Interviewer: The target is a carrier domain-containing protein from bacteria, and the sequence may be only one domain of it. The binder is an antibody Fv, a VH paired with a VL. Here are the sequences we start from.
Target: MHDQLLALITGVVEELNERRSEKIPTEDLPGVVLYGDAGVFDSMHLVNFLALVEEALEDEFDVEISLTSEKAVSRRVSPFSSVRRLIDFIDEEMRLAAAS
Starting Fv, VH and VL: VH: QVQLVQSGAEVKKPGSSVKVSCKSSGGNFRYFIFSWVRQAPGQGLDWMGGILPRRGYTAYAQKFQGRVTISADIFSNTAYMELNSLTSEDTAVYFCARDSTGDDDEYSEVWGQGTTVTVSS VL: QSALTQPPAVSGTPGQRVTISCSGSDSIINTYGVNWYQQFPGTAPKLLIYSNNKRPSVVPDRFSGSKSGTSASLAISGLQSEDEAEYYCAAIGILPYPTVFGGGTQLTVL

Modelled complex:
């Protein structure tokens, strides 16, 4: 699942990079910080990115997961501190959705 | 060109409700985030809430929770704010604001002209 | 979360550099991006600075923003009489978390 989620997020980042003047680095994508002082996104760009990821998850895996839910933002370690952390959060949420 | 047009001024009685519209033109409505901000006479800016129409996600400031409903109609390109149980303290100018990521990494923000709501007996 | 605190007023003379501060808790200032807005009487606010220090292309480069510790700052260099306005900081939340405005700062030129 981790490799599939990384590929999905890479695709979203590559789509965004077609139009960005400052490219999001993809060489070590799991280490990229999404939000915060070192983050590639401001709040509004982050929300748009997360919406794109949510739609890609629905398209590829037929799951409905909110990445801006209280569960996501209340975690001790933010899922937006890195792409790796976001993947870990999505993987957990997908497992929970499959159990319900 | 005017990108956000709000509905006209309203005079309301205490206890009633008001629904303000914000019609968006230009760009793709689904990629915008809409916010509602009010300003009472002589006071600062007071964020009420926002919506991401693409996903239907909303957020509300705690002081308005339970009294405000923010919605959007993708087919009419219009965002709405409804405030219930009005008191004279709700007399203010109500602004909508539209935030867009655009097609690149630029941050675009547009504000409506404001809608004056006067609550008086 | 804590409200954002701004001085109620600042003043300067034409040509000077002025700063307007915006203070909050570590959780607000270090977590959220800070925007700055200019508002003239009877008009909607105008975005000056987003994401702490980024400036929209239409905003003159004499406006700049910064963040350090628990404080954010707006700096206006080469102060002009038309800069007399109300200035607001805002911490921009990620849905479902709200945006928070500071109380505003009236800038007087002279």
């Amino acid at each position: 699942m981790h490799d599939q989620l990384l590929a999905l997020i890479t695709g979203v980042v590559e789509e965004l990079n077609e139009r960005r003047s400052e490219k999001i680095p993809t060489e070590d994508l799991p280490g990229v910080v999404l939000y915060g002082d070192a983050g590639v996104f401001d709040s509004m760009h982050l929300v748009n990115f997360l919406a794109l990821v949510e739609e890609a998850l629905e398209d590829e895996f037929d799951v409905e997961i909110s990445l801006t839910s209280e569960k996501a933002v209340s975690r001790r370690v933010s899922p937006f501190s890195s792409v790796r952390r976001l993947i870990d959060f999505i993987d957990e949420e997908m497992r929970l959705a499959a159990a319900s | 060109q005017v990108q956000l047009v709000q509905s006209g001024a309203e005079v309301k009685k205490p206890g009633s409700s008001v629904k303000v519209s914000c019609k968006s033109s230009g760009g793709n409505f689904r990629y915008f985030i809409f916010s509602w901000v009010r300003q009472a006479p002589g006071q600062g800016l007071d964020w009420m809430g926002g919506i991401l129409p693409r996903r239907g996600y909303t957020a509300y400031a705690q002081k308005f929770q339970g009294r405000v409903t923010i919605s959007a109609d993708i087919f009419s390109n219009t965002a709405y704010m409804e405030l219930n149980s009005l008191t004279s303290e709700d007399t203010a100018v109500y602004f909508c604001a539209r935030d867009s990521t655009g097609d690149d990494d630029e941050y675009s923000e547009v504000w409506g002209q404001g809608t004056t709501v006067t609550v008086s007996s | 979360q804590s409200a954002l605190t701004q001085p109620p007023a600042v003043s300067g003379t034409p040509g000077q550099r002025v700063t307007i501060s915006c203070s909050g808790s570590d959780s607000i200032i270090n977590t959220y991006g800070v925007n700055w807005y200019q508002q003239f009487p009877g008009t909607a606010p105008k975005l000056l600075i987003y994401s702490n220090n980024k400036r929209p292309s239409v905003v003159p480069d004499r406006f700049s923003g910064s963040k350090s510790g628990t404080s954010a700052s707006l700096a206006i260099s080469g102060l002009q009489s038309e800069d007399e306005a109300e200035y607001y900081c805002a911490a921009i939340g990620i849905l479902p978390y709200p945006t928070v405005f500071g109380g505003g700062t009236q800038l007087t030129v002279l």
Where on the target does the antibody sit?

Designer: Mostly on a helix running from S43 to L52, with M44, V47, A51 and L52 offering nonpolar surface. Beside it lie three acids, E54, E55 and E58, and around the edges are D42, Y35, S66, T68 and the basic pair R19 and R20. In the starting model, VH covers the helix and the acids, while VL touches the rim near Y35, S43 and T68. Residues are numbered straight along each chain, not by an antibody scheme. No laboratory test stands behind any effect on binding I describe; each one comes from a model that predicts structures.

Interviewer: The first variant carries two replacements, VH R55N in CDR-H2 and VL T31H in CDR-L1. How does it do?

Designer: It is predicted to bind far worse than the parent sequence, so the parent stays. VH R55 forms salt bridges with the target's E54 and E58 and lies against A51. N55 only grazes A51 and E54. VL residue 31 brushes Y35 either way. The likely reason is lost charge: asparagine is neutral and cannot answer two acids.

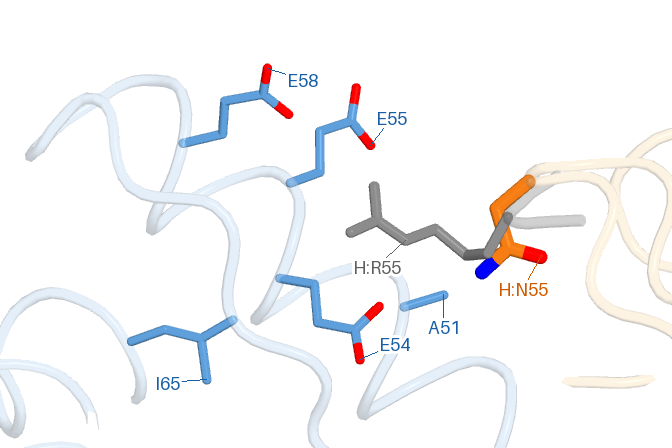
VH R55N, with the old side chain in gray, the new one in orange and the target's A51, E54, E55, E58 and I65 in blue. The close-ups each come from a single predicted structure, whose polar contacts are dashed; the text follows the consensus of the predictions, so the two can differ.

Interviewer: Next come VH E106D in CDR-H3 and VL Y32V in CDR-L1. What happens?

Designer: The pair ranks lower, and neither replacement is kept. In the parent sequence, the backbone of VH E106 hydrogen-bonds to the target's H45; D106 has no steady contact. VL residue 32 touches Y35 only lightly before and after. Nearby, VH D105 comes away from R20 and VH Y107 from D42. The loop may have shifted, since glutamate and aspartate carry the same charge, but the contacts don't say which replacement is responsible.

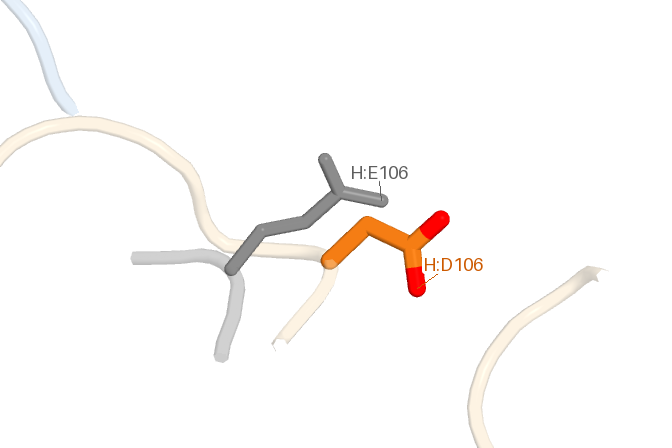
VH E106D, old side chain in gray and new in orange, with no target residue close enough to be drawn.

Interviewer: Now position 55 again, as VH R55H, together with VL L95F in CDR-L3.

Designer: This variant scores far below the parent sequence, which remains in place. The model does not settle on a reliable placement for this complex, so there are no new contacts to read. What is at stake is clear from the parent: R55 pairs with E54 and E58, while VL L95 has only slight contact with V47 and T68. Histidine is a weaker partner for acids because it is often uncharged, which may contribute.

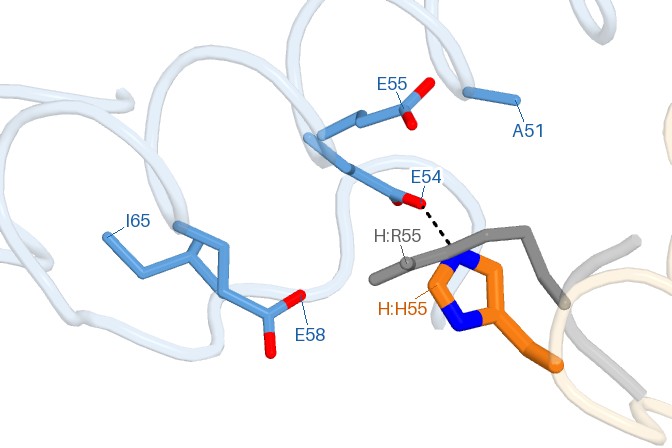
VH R55H beside the target's A51, E54, E55, E58 and I65.

Interviewer: On VL, two neighbors in CDR-L1 change together: Y32H and G33E. What is the effect?

Designer: The double replacement is computed to be favorable, and it becomes the new parent sequence. G33 offered only a backbone hydrogen bond to the target's Y35. E33 lies against Y35 and D42, and its side chain hydrogen-bonds to S43, both side chain and backbone. H32 loses the light touch Y32 had on Y35, and the backbone bond from VL I92 to S43 disappears. The gain probably comes from giving a bare glycine a polar side chain beside a serine, though the two replacements were not tested apart.

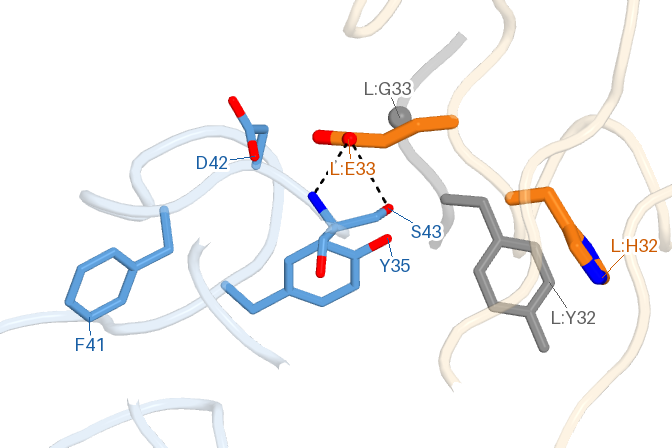
VL Y32H and G33E near the target's Y35, F41, D42 and S43.

Interviewer: With those two in place, a single replacement follows in CDR-H3: VH Y107R.

Designer: It is predicted to be beneficial and is carried forward. Y107 rested against the target's D42 and M44. R107 keeps M44 and adds a salt bridge with D42. VH D105 gives up its contacts with R20 and S21, yet the variant still comes out ahead. Placing a positive charge next to an acid is the plausible reason, and here the effect belongs to one replacement alone.

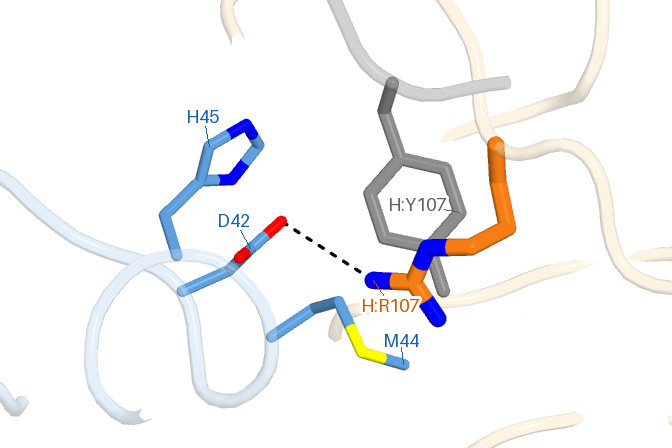
VH Y107R with the target's D42, M44 and H45.

Interviewer: What about VH T101Y in CDR-H3, paired with VL I92S in CDR-L3?

Designer: The pair is computed to be strongly unfavorable, so the parent sequence holds. T101 sits against the target's M44, V47 and N48, and its backbone hydrogen-bonds to N48. Y101 touches M44 and H45 instead, and the salt bridge between VH R107 and D42 is lost. VL residue 92 stays at the margin of S43 throughout. Tyrosine is much bulkier than threonine and may not fit without moving the loop.

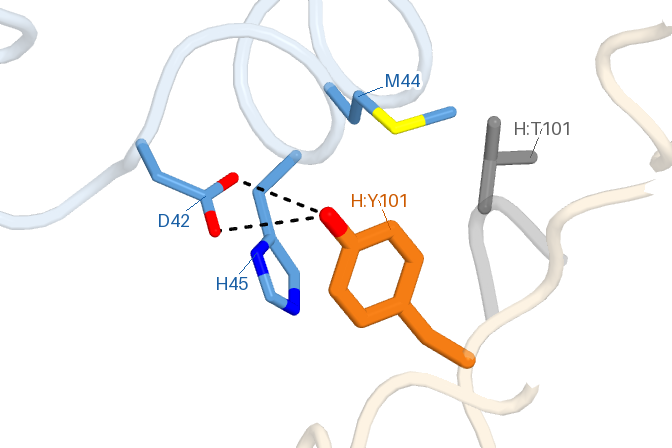
VH T101Y near the target's D42, M44 and H45, with the old binder laid onto the new pose.

Interviewer: Next is VH D104S, alone, also in CDR-H3.

Designer: It is predicted to be neutral, and the parent sequence is retained. D104 only skims the target's H45, whereas S104 makes a backbone hydrogen bond to it. VH D105 regains R20 and S21, but VH R54 loses N48 and A51, and T101 loses V47. These gains and losses may offset one another. Since the new bond comes from the backbone, the serine side chain has no clear role of its own.

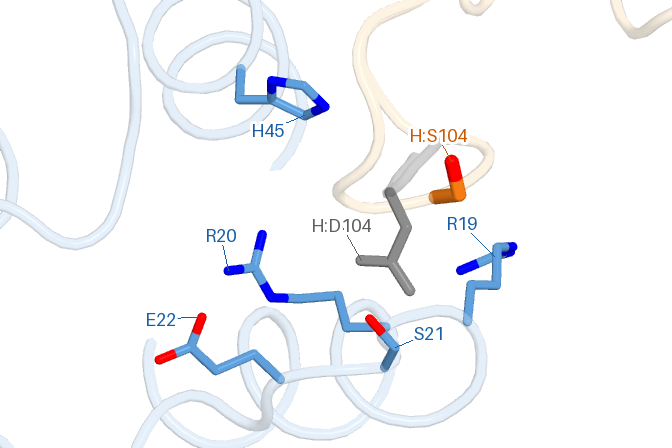
VH D104S with the target's R19, R20, S21, E22 and H45.

Interviewer: Three replacements now land in CDR-H3 at once: VH D99F, T101Q and D104Y.

Designer: The triple variant is predicted to bind far worse, and none of it is kept. F99 still meets the target's M44, as D99 did. Q101 touches H45 and N48 but gives up M44, V47 and the backbone bond to N48. Y104 reaches R19 and R20, new ground for that position. Meanwhile VH R107 comes off M44. One plausible cost is putting polar glutamine where threonine met nonpolar side chains, but the three effects can't be separated.

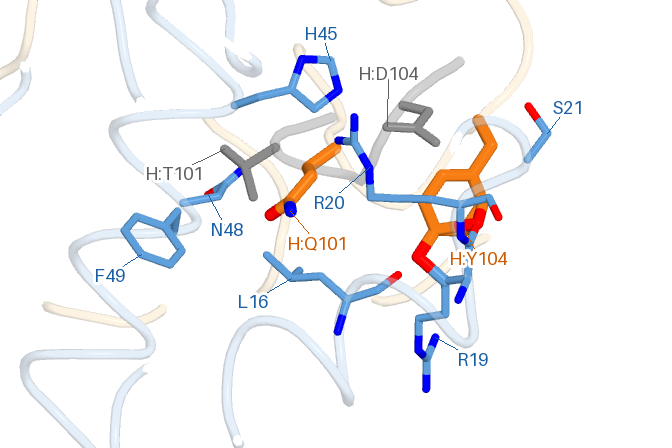
VH T101Q and D104Y near the target's L16, R19, R20, S21, H45, N48 and F49, with the old binder laid onto the new pose.

Interviewer: Then VH L52F in CDR-H2 goes in with VH D99T in CDR-H3.

Designer: This pair ranks higher and becomes the parent sequence. L52 touched the target's V47; F52 covers both V47 and A51. T99 stays against M44, where D99 had been. Elsewhere, VH Y57 gains a hydrogen bond to S66, VH R107 one to S43, and VL K54 a salt bridge with D42. A larger nonpolar ring on a nonpolar patch suits the result, as does removing a charge beside methionine, but the credit is shared.

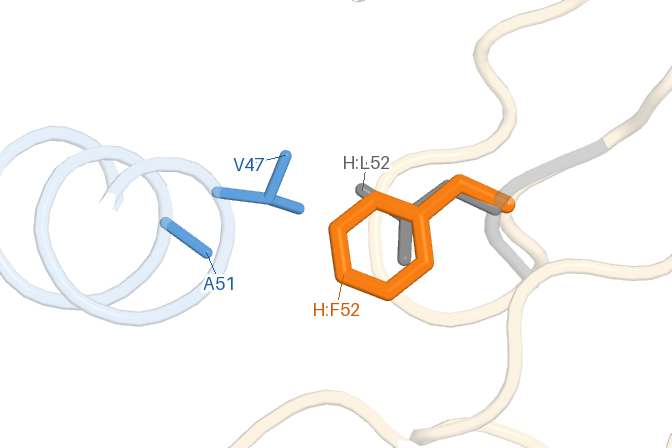
VH L52F against the target's V47 and A51.

Interviewer: And VH D103E, a lone replacement in CDR-H3?

Designer: It is predicted to be neutral, so the parent sequence stays as it is. D103 pairs with the target's R19. E103 keeps that salt bridge and adds contact with L16, but it also brings its negative charge close to E15. The extra reach and the added repulsion could plausibly cancel out.

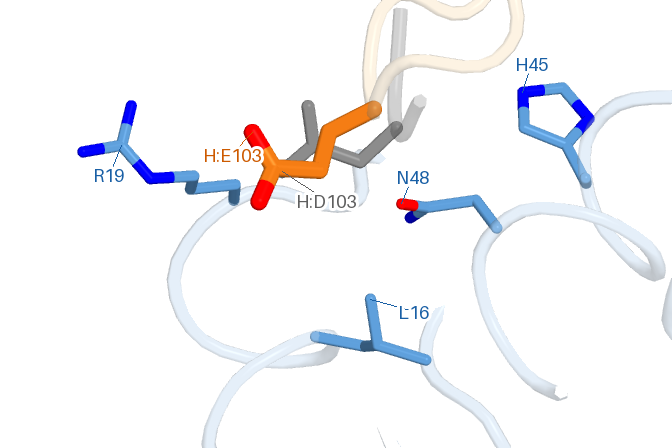
VH D103E with the target's L16, R19, H45 and N48.

Interviewer: Now VH R54K in CDR-H2, along with VH T99M in CDR-H3.

Designer: The variant scores far below the parent sequence and is dropped. R54 hydrogen-bonds to the target's N48, lies on A51 and pairs with E55. K54 keeps the E55 salt bridge and touches L52, but loses N48 and A51. M99 remains against M44, just as T99 did. Lysine matches arginine's charge but has fewer groups for hydrogen bonding, which may explain part of the drop; the share due to M99 is unknown.

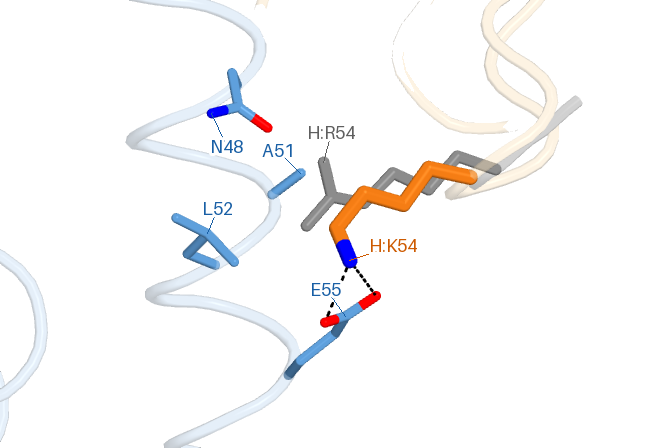
VH R54K with the target's N48, A51, L52 and E55.

Interviewer: Position 101 returns as VH T101V, with VL I28L in CDR-L1.

Designer: Together they are predicted to be deleterious, and the parent sequence is kept. In the current parent, T101 rests on the target's V47; V101 sits against M44 and N48 instead. VL residue 28 has no steady contact in either form. The wider changes are mixed: VH D103 loses its salt bridge with R19 and VH Y57 its bond to S66, while Y57 gains T68. The lost salt bridge is a reasonable suspect, though not a proven one.

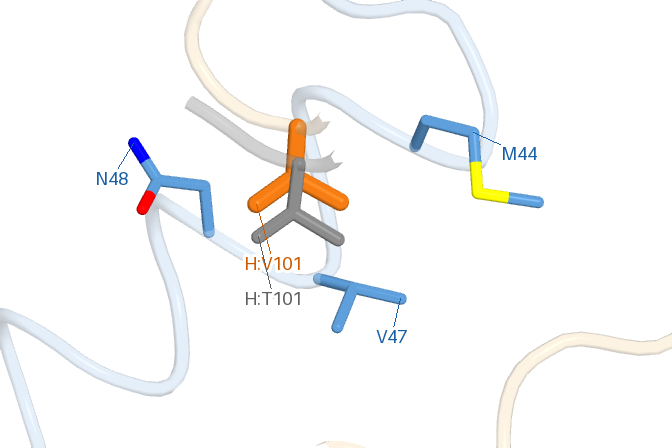
VH T101V near the target's M44, V47 and N48.

Interviewer: The same VH T101V is then combined with VH D104S.

Designer: This combination also ranks lower, so the parent sequence is unchanged. V101 meets the target's M44 and N48 and makes a backbone hydrogen bond to N48. S104 preserves the backbone bond to H45 that D104 already makes. However, VH R54 loses N48 and A51, and VH Y57 loses S66. The losses in CDR-H2 may outweigh the local gains, but the contacts don't assign blame to either replacement.

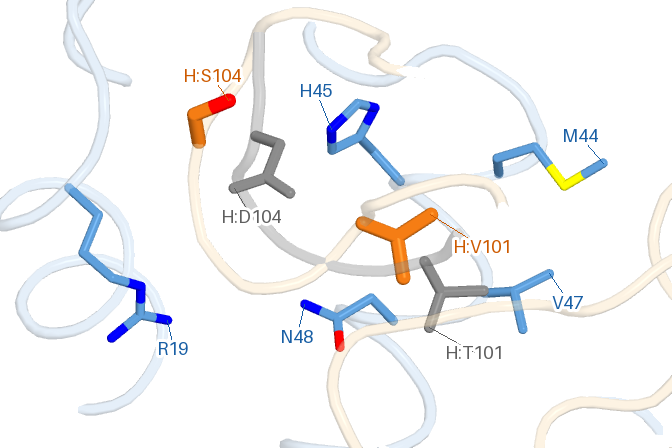
VH T101V and D104S with the target's R19, M44, H45, V47 and N48.

Interviewer: What do VH I33L in CDR-H1 and VL L95F in CDR-L3 do together?

Designer: They are predicted to be neutral, and the parent sequence carries on without them. I33 touches the target's M44 and V47, while L33 keeps only M44. F95 gives up the backbone hydrogen bond L95 made to T68, though VL I94 settles onto L46 and F80. VL S51 and K54 both lose D42. Leucine and isoleucine are alike in size and polarity, so a small effect at position 33 is unsurprising.

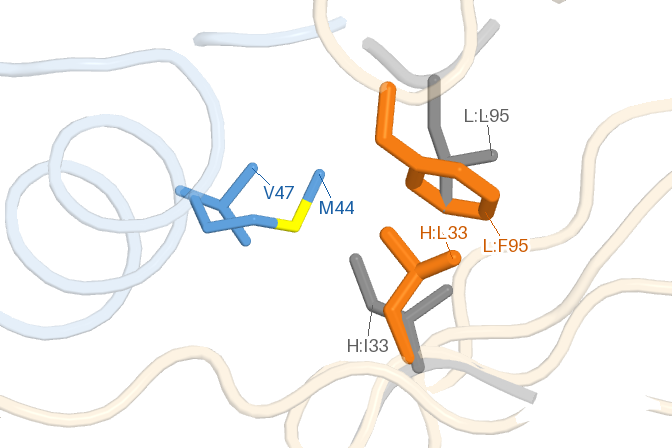
VH I33L and VL L95F, with the target's M44 and V47.

Interviewer: Two CDR-H2 positions change next: VH R55A and VH Y57K.

Designer: The result is computed to be strongly unfavorable, and the parent sequence stands. R55 had paired with the target's E54 and E58; A55 merely skims A51. K57 does form a salt bridge with E54 and hydrogen bonds to S66 and T68, where Y57 had touched E54 and S66. That new charge does not rescue the variant, perhaps because alanine leaves E58 unanswered.

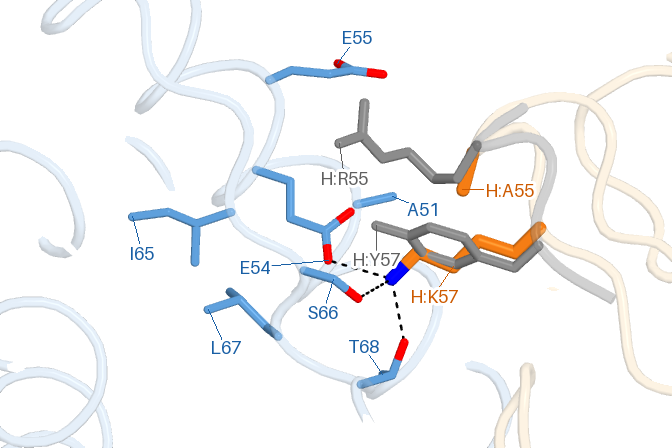
VH R55A and Y57K near the target's A51, E54, E55, I65, S66, L67 and T68.

Interviewer: Another set of three: VH R55K, VH R107N and VL Y97G in CDR-L3.

Designer: It is predicted to bind far worse, and all three are left out. K55 keeps A51 and the salt bridge with the target's E54, but not the one with E58. N107 still meets M44 while losing D42 and S43. G97 no longer reaches V73, which Y97 touched. Fewer charge pairs with the target's acids is the simplest explanation, with no way to apportion it.

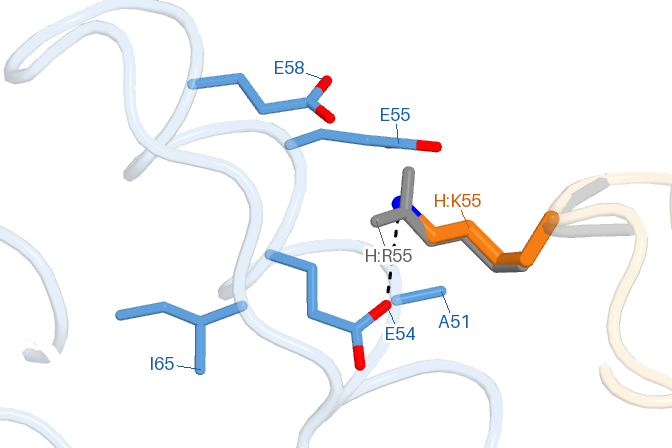
VH R55K with the target's A51, E54, E55, E58 and I65.

Interviewer: And VH T101V with two CDR-L3 replacements, VL L95F and VL Y97T?

Designer: This variant is predicted to bind better, and all three replacements are adopted. V101 holds the target's V47 and adds N48. F95 drops the backbone bond to T68, and T97 only lightly touches V73, yet VL I94 gains L46 and F80, and VL E33 bonds to Y35. VH I33 loses V47 and VH R107 loses S43. Valine's nonpolar side chain suits V47, but T101V fell short in two other pairings, so the contacts don't fully explain this gain.

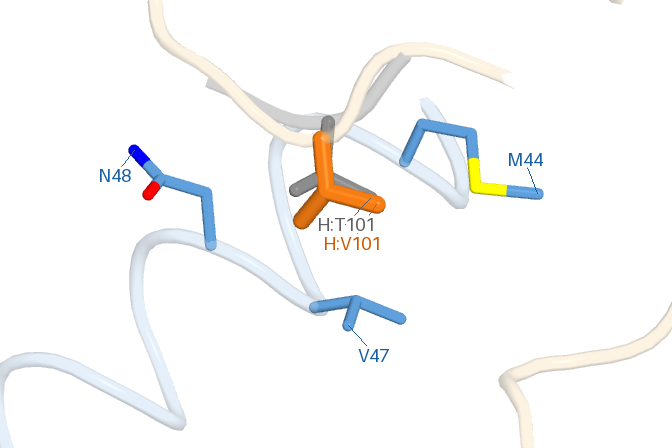
VH T101V near the target's M44, V47 and N48.

Interviewer: Which design is the overall best, then?

Designer: That one. It is predicted to bind far better than the starting Fv, and its modelled interface is confident. It differs by VH L52F, D99T, T101V and Y107R, and VL Y32H, G33E, L95F and Y97T.
Best design, VH and VL: VH: QVQLVQSGAEVKKPGSSVKVSCKSSGGNFRYFIFSWVRQAPGQGLDWMGGIFPRRGYTAYAQKFQGRVTISADIFSNTAYMELNSLTSEDTAVYFCARTSVGDDDERSEVWGQGTTVTVSS VL: QSALTQPPAVSGTPGQRVTISCSGSDSIINTHEVNWYQQFPGTAPKLLIYSNNKRPSVVPDRFSGSKSGTSASLAISGLQSEDEAEYYCAAIGIFPTPTVFGGGTQLTVL

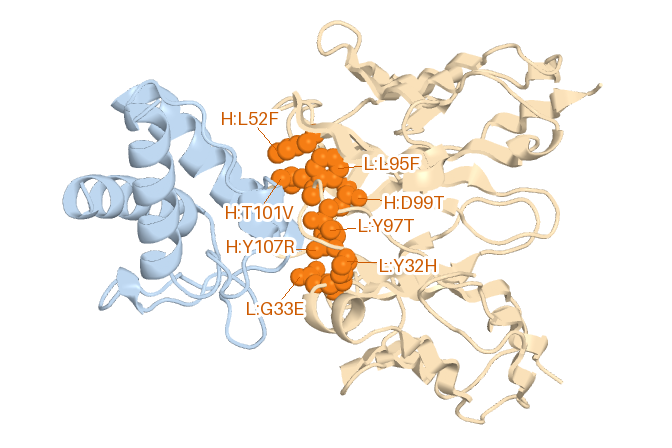
The whole complex, target in pale blue and binder in pale orange, with the side chains that differ from the start as orange spheres.

Interviewer: What does this target want from a binder?

Designer: Above all, the predictions favor arginine at VH 55, facing E54 and E58. Asparagine, histidine, alanine and lysine all fall far behind there, though each arrived with another replacement. Arginine at VH 54 also looks worth keeping for E55 and N48; its one lysine test was confounded. At VH 107, arginine toward D42 has the cleanest support, because it improved the prediction alone.

Interviewer: And away from the acids?

Designer: The helix favors nonpolar contact: phenylalanine at VH 52 over V47 and A51, and isoleucine or leucine at VH 33 by M44. VH 99 does well as threonine, though only in combination. VH 101 seems to want something small; tyrosine and glutamine came with large losses, while valine depends on its companions. An acid at VH 103 serves R19, with aspartate and glutamate about equal, and VH 104 tolerates serine. On VL, glutamate at 33 suits Y35 and S43, while 95 and 97 remain unresolved. The main things to avoid are giving up arginine's charge pairs and crowding the middle of CDR-H3.